# Substitutions in an antibody Fv directed at an HPt domain

The target is an HPt domain-containing protein from Monoglobus pectinilyticus.

Target sequence: MTIIEFWDELGIDKDEVSARFVGNMDLAAKCTMKYIDDNTFNELQTAMAEQNYSGIEIAAHTLKGVAGNLGFSEIQKIGQRMVDNVRANIYDSLDEDFEKLKIEQKKVCELAKQL

Starting Fv, numbered sequentially along each chain: VH: EVQLQESGPSLVKPSQTLSLTCSVTGDEMYLGMTSWIRKFPGNKLEYMGYIAVLGLEIYHPSLKSRISITRDTSKNQHYLQLSSVTTEDTATYYCANFALSYWGEGTLVTVSA VL: DIVLTQSPATLSVTPGDSVSLSCRASQSVEDYLHWYQQKSHESPRLLIKYVPTLESGIPSRFSGSGSGTDFTLSINSVETEDFGMYFCQQAHEETFTFGGGTKLEIK

In silico complex, binder last:
């Protein structure tokens, strides 16, 4: 599976993401594959389990930045919402957002394994 | 709108390590792909290297033994370290996004005894 | 390294003149060639990407052409704000390189 096919399968704006990588499709694919092994999601999961709100903010902020650069717009959106909510001391929607995030994370990582 | 700003010392002695910080603000936080470029006296530009999302690094071959580009995503900062500097490293240093479409203001670093 | 050679080194013109700036690569860069403008005391500004594509906000008097090893930046009817340095840059290899620049100055 090429990186272009990967983007098409996920409905990613390939013009925007390709421009970010200056058309370097090998670099885009390498960064996307490194996402599979990145520990940030596991750190978020640990922080959620411990109700460590500072840890949730840090991990979600990192995750949204990485996801945004790779074109994972839904992960980016959920991560941003979690960050905004923690900063506003709003915690009652974090579990629902994290469940949505797990679904998106699994979808992206399973497809990225085919690169 | 993205803004990039370099900071660090303007004077470094030969054999020391040059350390610069790039601070990134605005909607371009997802541009965690940061490049470093320098402009020598005489208007020659040299692409030094970049750090990509998730820490993949590519450096100019002539600098590979002396350069390090790192990032702290919690601070939206990227760092350049250039070790064992000589007077030939005197230049204006810029940070930019990987596509080189957004550039910092640049900071002049003089290497002098 | 891919060496980019720009000519002329200096181009002296009167506002309203049309000019062409040359960039030659030591090996093919296909269409991975970009152009930057740098005015005194300013940072470089991306003008043109992938040979002919104008960056957003760049006036249509700027145009780019060429392929492979020979590239041209054209300015139709130079305006006073256009004076400064112009650099080409290749993105064919991961280690980007810049040309030596062309200075566009008022005659």
């Amino acid at each position: 599976m090429t990186i272009i096919e990967f983007w098409d399968e996920l409905g990613i704006d390939k013009d925007e993401v390709s421009a970010r990588f200056v058309g370097n499709m090998d670099l885009a694919a390498k960064c996307t594959m490194k996402y599979i092994d990145d520990n940030t999601f596991n750190e978020l999961q640990t922080a959620m389990a411990e109700q460590n709100y500072s840890g949730i903010e840090i991990a979600a902020h990192t995750l949204k930045g990485v996801a945004g650069n790779l074109g994972f717009s839904e992960i980016q959106k959920i991560g941003q919402r979690m960050v905004d909510n923690v900063r506003a001391n709003i915690y009652d929607s974090l579990d629902e957002d994290f469940e949505k995030l797990k679904i998106e994370q699994k979808k992206v990582c399973e497809l990225a394994k085919q690169l | 709108e993205v803004q990039l700003q370099e900071s660090g010392p303007s004077l470094v002695k030969p054999s020391q390590t040059l350390s610069l910080t790039c601070s990134v603000t605005g909607d371009e936080m997802y541009l965690g792909m940061t490049s470093w470029i320098r402009k020598f006296p005489g208007n020659k530009l040299e692409y030094m290297g970049y750090i990509a999302v998730l820490g993949l690094e590519i450096y100019h071959p002539s600098l590979k033994s002396r350069i390090s580009i790192t990032r702290d995503t919690s601070k939206n900062q990227h760092y350049l370290q250039l070790s064992s500097v000589t007077t030939e490293d005197t230049a204006t240093y810029y940070c930019a996004n990987f596509a080189l479409s957004y550039w910092g203001e640049g900071t002049l670093v003089t290497v002098s005894a | 390294d891919i060496v980019l050679t720009q000519s002329p080194a200096t181009l002296s013109v009167t506002p309203g003149d049309s000019v062409s700036l040359s960039c030659r690569a030591s090996q093919s860069v296909e269409d991975y060639l970009h152009w930057y403008q740098q005015k005194s005391h300013e940072s470089p500004r991306l003008l043109i990407k992938y040979v002919p594509t104008l960056e957003s906000g760049i006036p249509s008097r700027f145009s780019g052409s060429g392929s492979g090893t020979d590239f041209t930046l054209s300015i139709n009817s130079v305006e006073t704000e256009d004076f400064g340095m112009y650099f080409c840059q290749q993105a064919h290899e991961e280690t980007f390189t810049f040309g030596g620049g062309t200075k566009l100055e008022i005659k």

All structures and binding effects described here are computed predictions, and none has been measured.

1. Introducing heavy-chain tyrosine 30 to glutamine and leucine 54 to arginine lowers the predicted affinity relative to the starting Fv, which remains the working design. Originally, Tyr30 in CDR-H1 rests on target Gly68 and Asn69, while Leu54 in CDR-H2 lies among target Lys34, Tyr35, Asp38 and Val66. The mutant cannot be placed reliably. Arginine may suit the partly nonpolar site poorly, but the two effects are not separable.

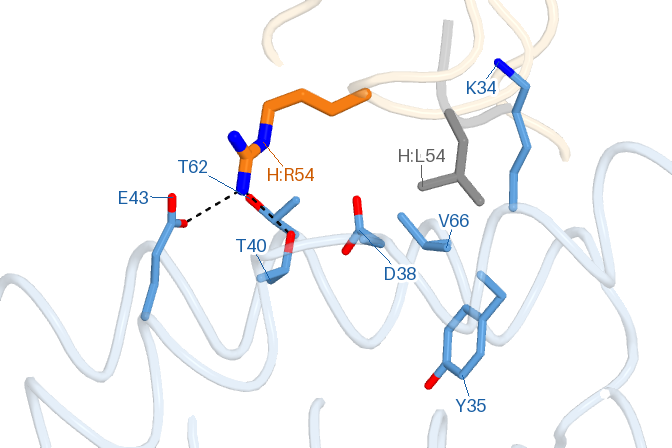
Heavy-chain leucine 54 to arginine near target Lys34, Tyr35, Asp38 and Val66, with the old side chain gray, the new one orange and target residues blue. In every panel, a dashed line is a polar contact in that particular model; the text follows the consensus of the predictions, so the two can differ.

2. Two changes are made to the heavy chain: leucine 31 to isoleucine and phenylalanine 98 to leucine. Predicted binding is about the same, and neither is retained. Position 31 loses a backbone hydrogen bond to target Asn69. In CDR-H3, Phe98 covers target Phe21, Val22 and Leu27, whereas the smaller leucine reaches only Val22. Heavy-chain Thr73 also loses its hydrogen bond to target Thr62. New packing may compensate: heavy-chain Met33 and Val53 meet target Asn69 and Phe21, respectively, and light-chain Tyr32 meets target Gly23.

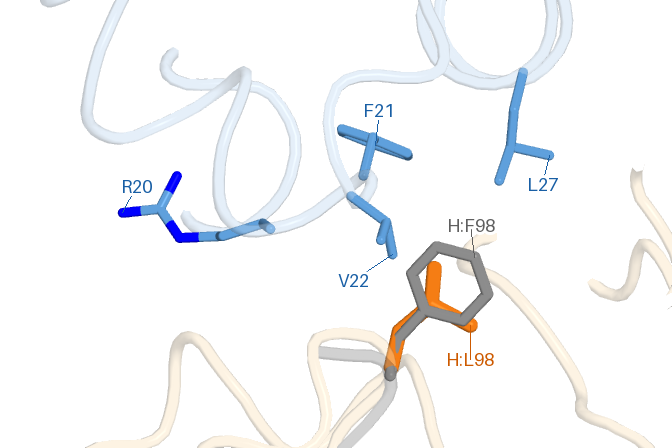
Heavy-chain phenylalanine 98 to leucine, with target Arg20, Phe21, Val22 and Leu27.

3. Carrying heavy-chain tyrosine 30 to serine, the binder is predicted to bind much like the working design, which stays unchanged. The short serine makes no lasting contact where tyrosine lay against target Gly68 and Asn69. The ring therefore seems to contribute little, which shifts suspicion in the first mutant toward position 54.

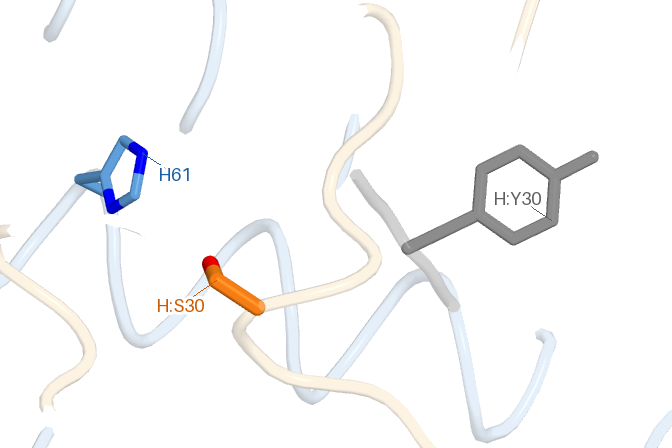
Heavy-chain tyrosine 30 to serine near target His61, with the old binder laid onto the new pose.

4. The heavy-chain alanine 99 to isoleucine form is expected to grip the target less tightly and is set aside. Ala99, in CDR-H3, only grazes target Ala19 and Val22, and the mutant has no dependable modelled position. A branched side chain may crowd this edge or disturb the loop, so a light contact need not mean there is room to fill.

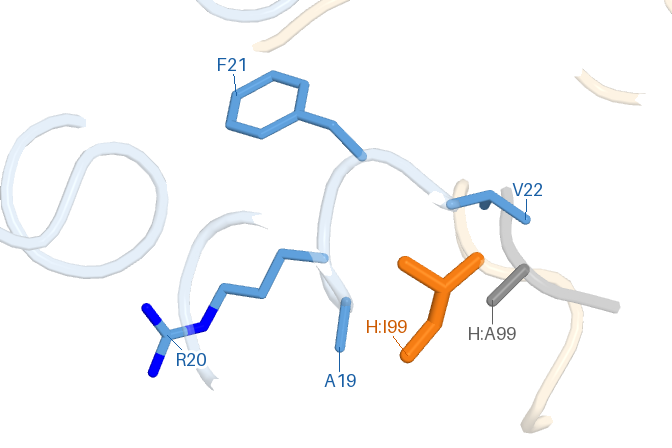
Heavy-chain alanine 99 to isoleucine, with target Ala19, Arg20, Phe21 and Val22.

5. Heavy-chain leucine 54 to asparagine is evaluated alone, and the binding prediction is strongly unfavorable. No reliable complex emerges to replace leucine's packing against target Lys34, Tyr35, Asp38 and Val66. Asparagine is similar in size but polar, so the result suggests that the site needs a nonpolar partner for the target's valine, tyrosine ring and lysine stem. Leucine stays.

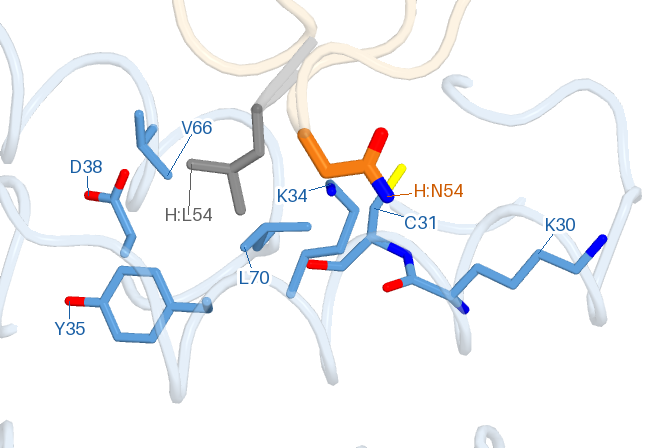
Heavy-chain leucine 54 to asparagine among target Lys34, Tyr35, Asp38 and Val66, with the mutant laid onto the earlier design's pose.

6. Introducing heavy-chain leucine 31 to glutamine and leucine 54 to aspartate sharply lowers the predicted affinity, and the pair is dropped. With the mutant's placement uncertain, neither the backbone bond from position 31 to target Asn69 nor the packing at 54 can be confirmed. Aspartate could in principle pair with target Lys34, but it would bring a negative charge close to target Asp38 and Val66. The glutamine may also contribute to the loss.

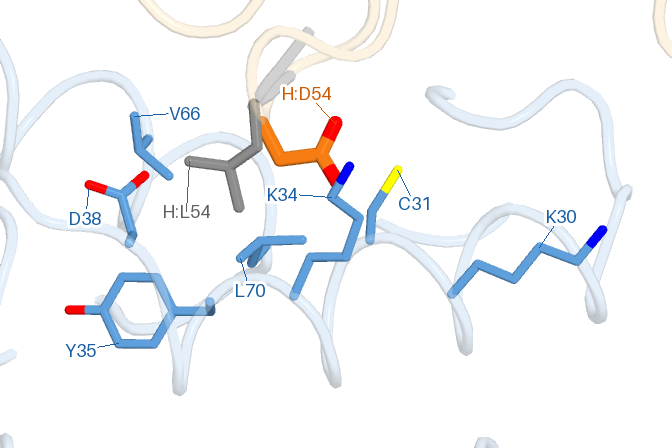
Heavy-chain leucine 54 to aspartate, with target residues including Lys34, Tyr35, Asp38 and Val66.

7. The heavy chain receives leucine 31 to arginine and leucine 56 to tryptophan. The computed outcome is a steep decline in binding, so the working design stands. Before the change, Leu31 bonds through its backbone to target Asn69, and Leu56 in CDR-H2 lies against target Leu27 and Lys30. Afterward, no trustworthy arrangement is found. Either the added charge or the bulky indole could be responsible.

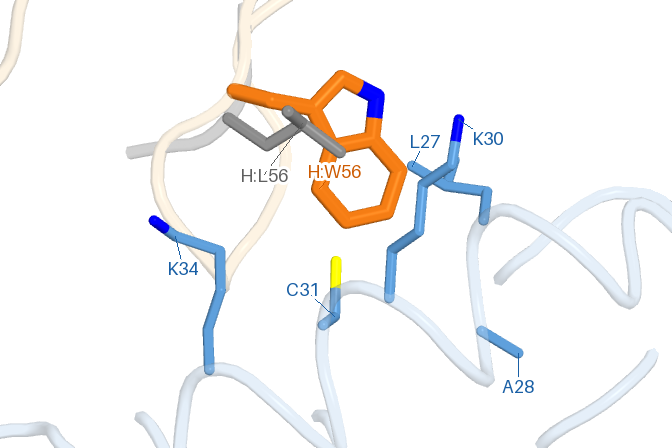
Heavy-chain leucine 56 to tryptophan near target Leu27, Lys30, Cys31 and Lys34, with the mutant laid onto the earlier design's pose.

8. Carrying heavy-chain methionine 33 to phenylalanine and leucine 54 to tryptophan, the binder is predicted to bind far worse than the working design. Flexible Met33 in CDR-H1 originally touches target Phe21, and Leu54 sits by target Tyr35 and Val66. Both replacements are larger and stiffer, and the mutant lacks a credible docking position. Crowding at either site is plausible, and both substitutions are discarded.

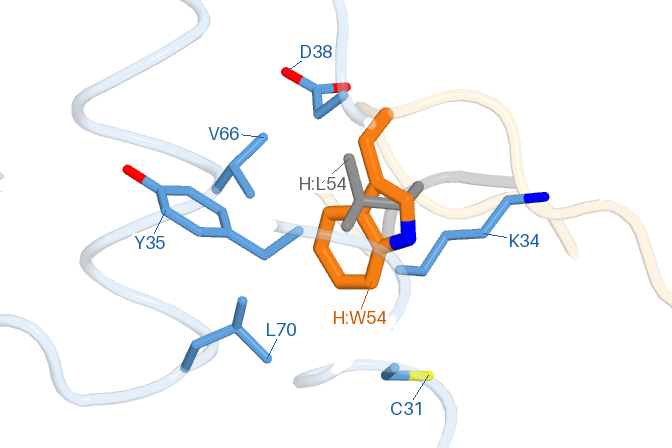
Heavy-chain leucine 54 to tryptophan, with target Cys31, Lys34, Tyr35, Asp38, Val66 and Leu70.

9. The form with heavy-chain tyrosine 30 to phenylalanine and leucine 54 to arginine is expected to hold the target less tightly and is not kept. Its contacts cannot be assigned with confidence. Phenylalanine preserves the ring that lay on target Gly68 and Asn69, and even serine is tolerated there. Arginine is thus the likelier cause, perhaps because it exchanges compact nonpolar packing for a positive charge beside target Lys34.

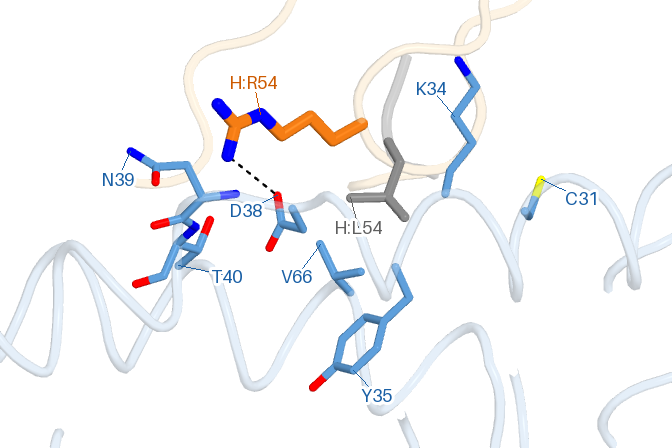
Heavy-chain leucine 54 to arginine, with target residues including Lys34, Tyr35, Asp38 and Val66.

10. Heavy-chain phenylalanine 98 to tyrosine is assessed, and the predicted effect on binding is favorable. The ring still covers target Phe21, Val22 and Leu27. The gains appear in CDR-H1, where heavy-chain Glu28 forms a hydrogen bond to target His61 and a salt bridge to target Lys64, and heavy-chain Met29 meets target Gly68. The added hydroxyl has no identified partner, so it may act by slightly reseating the Fv. This mutant becomes the working design.

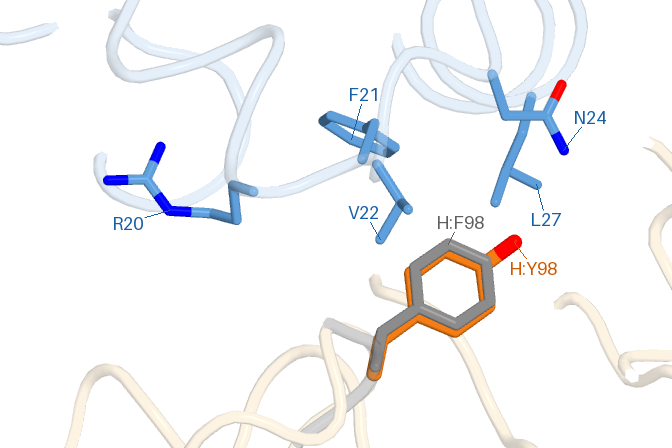
Heavy-chain phenylalanine 98 to tyrosine, with target Arg20, Phe21, Val22, Asn24 and Leu27.

11. Introducing heavy-chain glycine 32 to leucine and leucine 56 to phenylalanine raises the predicted affinity, and both are carried forward. Gly32 in CDR-H1 only brushes target Asn69, whereas leucine packs against target Gly65 and Val66. A glycine in a helix leaves open surface that a partner's side chain can cover. Phe56 lays a broader face on target Leu27, Lys30, Cys31 and Lys34, all of which Leu56 also touches by this stage. Heavy-chain Leu54 gains target Cys31, while heavy-chain Glu28 and Met29 lose target His61 and Asn69, respectively. Fuller nonpolar packing probably explains the gain, though neither substitution can be credited alone.

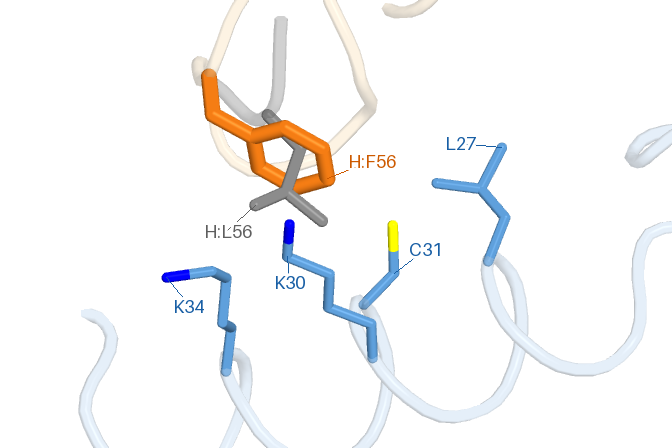
Heavy-chain leucine 56 to phenylalanine, with target Leu27, Lys30, Cys31 and Lys34.

12. A change is made in CDR-H2: heavy-chain valine 53 to isoleucine. The predicted outcome is a decline in binding, and valine is kept. Val53 contacts target Cys31, Val66 and Asn69. Isoleucine keeps the latter two and reaches target Phe21 and Leu70, but loses Cys31, and light-chain Tyr32 leaves target Gly23. The extra carbon may displace the Fv in an already filled site, so touching more residues need not improve the fit.

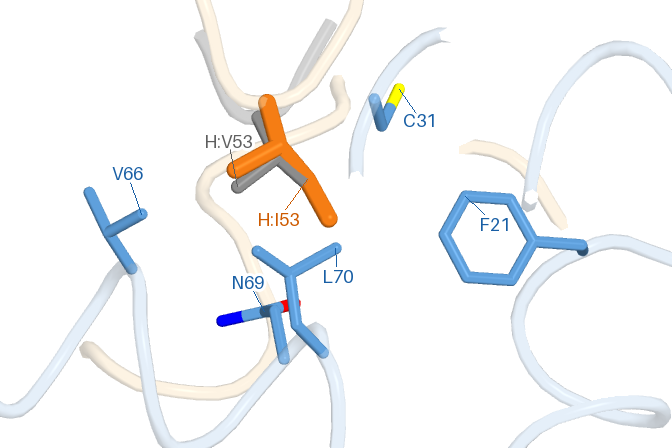
Heavy-chain valine 53 to isoleucine, with target Phe21, Cys31, Val66, Asn69 and Leu70.

13. Carrying heavy-chain valine 53 to alanine, the binder is computed to bind far worse than the working design and is rejected. Alanine loses target Cys31 and scarcely reaches target Val66 and Asn69. Light-chain Tyr32 again parts from target Gly23. Removing two methyl groups probably leaves a cavity. Together with the isoleucine result, this suggests a site closely matched to valine.

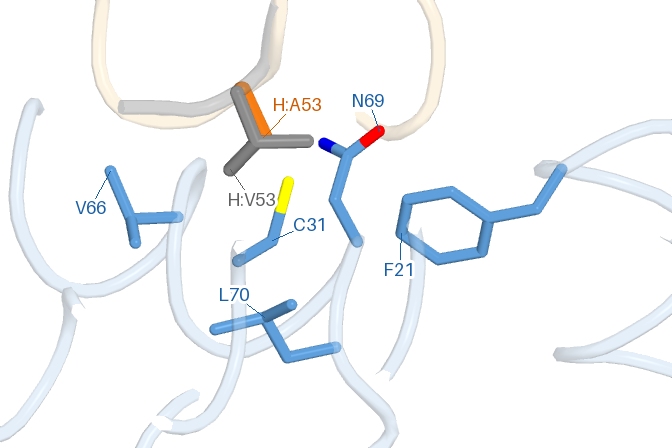
Heavy-chain valine 53 to alanine, with target Phe21, Cys31, Val66, Asn69 and Leu70.

14. The form with heavy-chain tyrosine 98 to isoleucine and light-chain tyrosine 32 to glycine is predicted to grip less tightly, so both tyrosines stay. Ile98 keeps target Val22 but loses Phe21 and Leu27. The glycine in CDR-L1 gives up target Gly23, and light-chain Tyr50 loses target Val22. Heavy-chain Ala52 and Thr73 gain packing on target Leu27 and Thr62, respectively, apparently too little to compensate. Reduced aromatic coverage may be the cause, although leucine at heavy-chain 98 is tolerated in the second mutant.

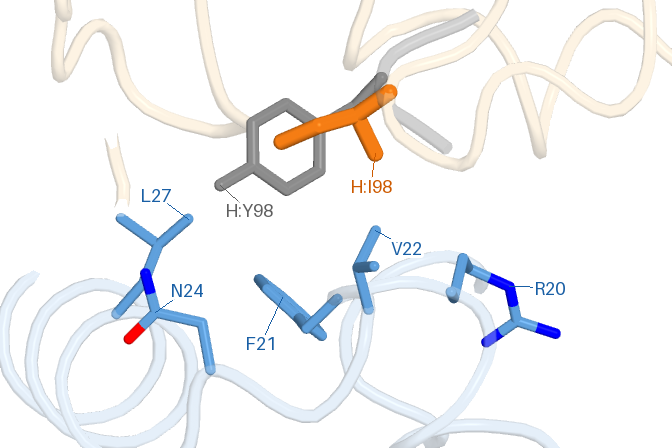
Heavy-chain tyrosine 98 to isoleucine, with target Arg20, Phe21, Val22, Asn24 and Leu27.

15. Light-chain glutamate 94 to phenylalanine is examined, and the binding prediction is strongly unfavorable. This CDR-L3 glutamate hydrogen-bonds to target Asn24 in the starting complex but only skims it in the working design. The mutant yields no reliable placement. A large nonpolar ring may suit this polar edge poorly, though so faint a contact does not explain the size of the loss. Glutamate is retained.

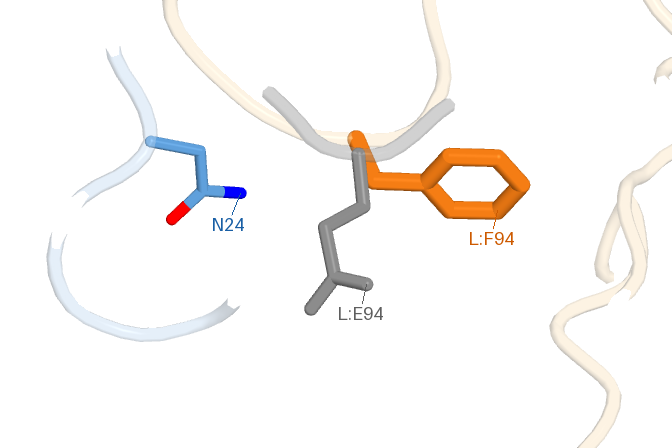
Light-chain glutamate 94 to phenylalanine, with target Asn24.

16. Introducing heavy-chain glutamate 57 to threonine raises the predicted affinity, and the substitution joins the working design. Neither side chain at this CDR-H2 position makes a persistent contact with the target, and the only change elsewhere is that light-chain Tyr32 loses target Gly23. The contacts do not explain the gain. Removing a charge or steadying the strand beside heavy-chain Phe56 might help indirectly.

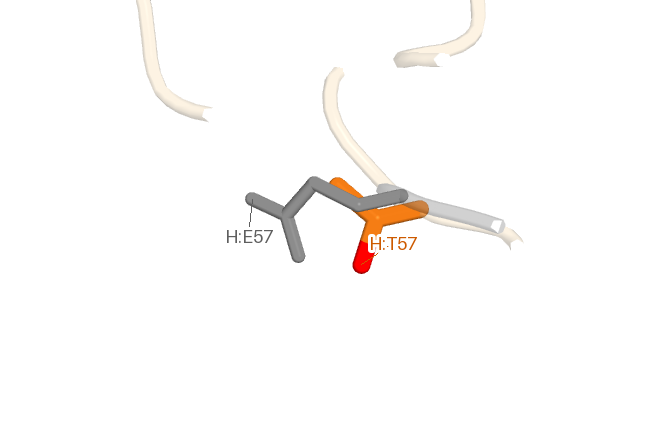
Heavy-chain glutamate 57 to threonine, with no target residue close enough to be drawn.

17. The heavy chain receives tyrosine 50 to lysine and tyrosine 98 to methionine. The predicted outcome is a large decline in binding, and neither is adopted. Tyr50 in CDR-H2 packs against target Leu27, but lysine finds no stable partner. Met98 holds Leu27 while losing target Phe21 and Val22, and light-chain Tyr50 also loses Val22. Heavy-chain Glu28 gains a salt bridge to target Lys64, and heavy-chain Met29 and Ala52 gain packing on target Arg20 and Leu27, respectively. These additions apparently cannot offset replacing two rings at a hydrophobic patch, though each substitution's share is unknown.

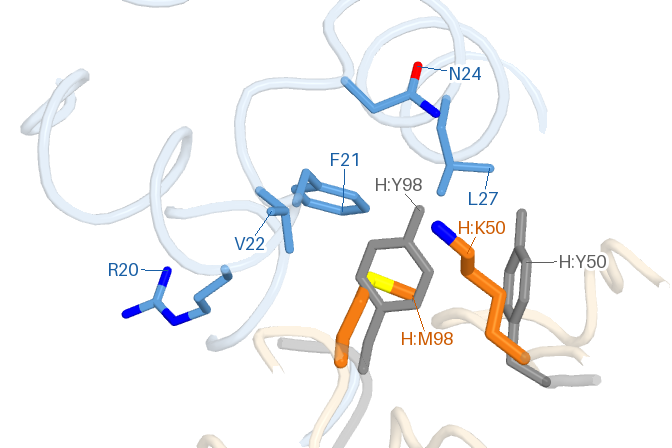
Heavy-chain tyrosine 98 to methionine and tyrosine 50 to lysine, with target Arg20, Phe21, Val22, Asn24 and Leu27.

The best design overall is mutant 16, with four heavy-chain substitutions: glycine 32 to leucine, leucine 56 to phenylalanine, glutamate 57 to threonine and phenylalanine 98 to tyrosine. It is predicted to bind far better than the starting Fv, and its modelled interface carries moderate confidence.

Final sequence: VH: EVQLQESGPSLVKPSQTLSLTCSVTGDEMYLLMTSWIRKFPGNKLEYMGYIAVLGFTIYHPSLKSRISITRDTSKNQHYLQLSSVTTEDTATYYCANYALSYWGEGTLVTVSA VL: DIVLTQSPATLSVTPGDSVSLSCRASQSVEDYLHWYQQKSHESPRLLIKYVPTLESGIPSRFSGSGSGTDFTLSINSVETEDFGMYFCQQAHEETFTFGGGTKLEIK

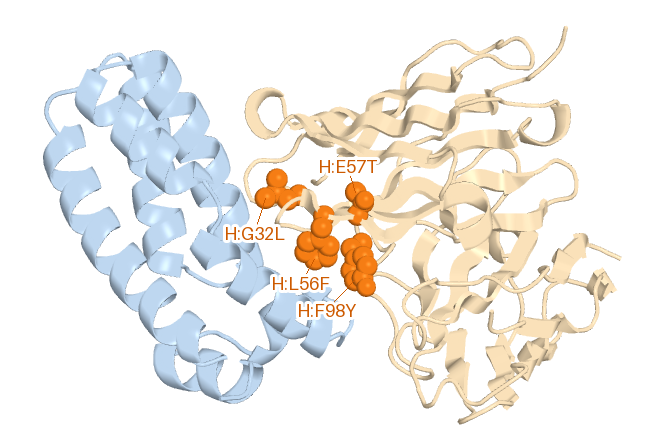
The final complex, with the target pale blue, the binder pale orange and the side chains that differ from the start as orange spheres.

For this target, the predictions favor closely fitted nonpolar side chains, supplied mainly by the heavy chain. Heavy-chain 53 is best as valine, against target Cys31, Val66, Asn69 and Leu70. Heavy-chain 54 is best as leucine, against target Cys31, Lys34, Tyr35, Asp38 and Val66. Leucine at heavy-chain 32, covering target Gly65 and Val66, is favored together with phenylalanine at 56, lying along the target helix from Leu27 to Lys34.

The patch formed by target Phe21, Val22 and Leu27 is best served by tyrosine at heavy-chain 98, supported by heavy-chain Met33 and Tyr50 and light-chain Tyr50. Hydrogen bonds from the backbone of heavy-chain Tyr30 to target Asn69, and from framework Thr73 of the same chain to target His61 and Thr62, complete the interface. The ring at heavy-chain 30 appears dispensable, and threonine is preferred to glutamate at heavy-chain 57 despite making no steady contact.

The predictions argue against shrinking or enlarging heavy-chain Val53, and against bulky replacements for heavy-chain Ala99 or light-chain Glu94. They also disfavor asparagine at heavy-chain 54 and, on the evidence of paired substitutions only, charged residues or tryptophan there.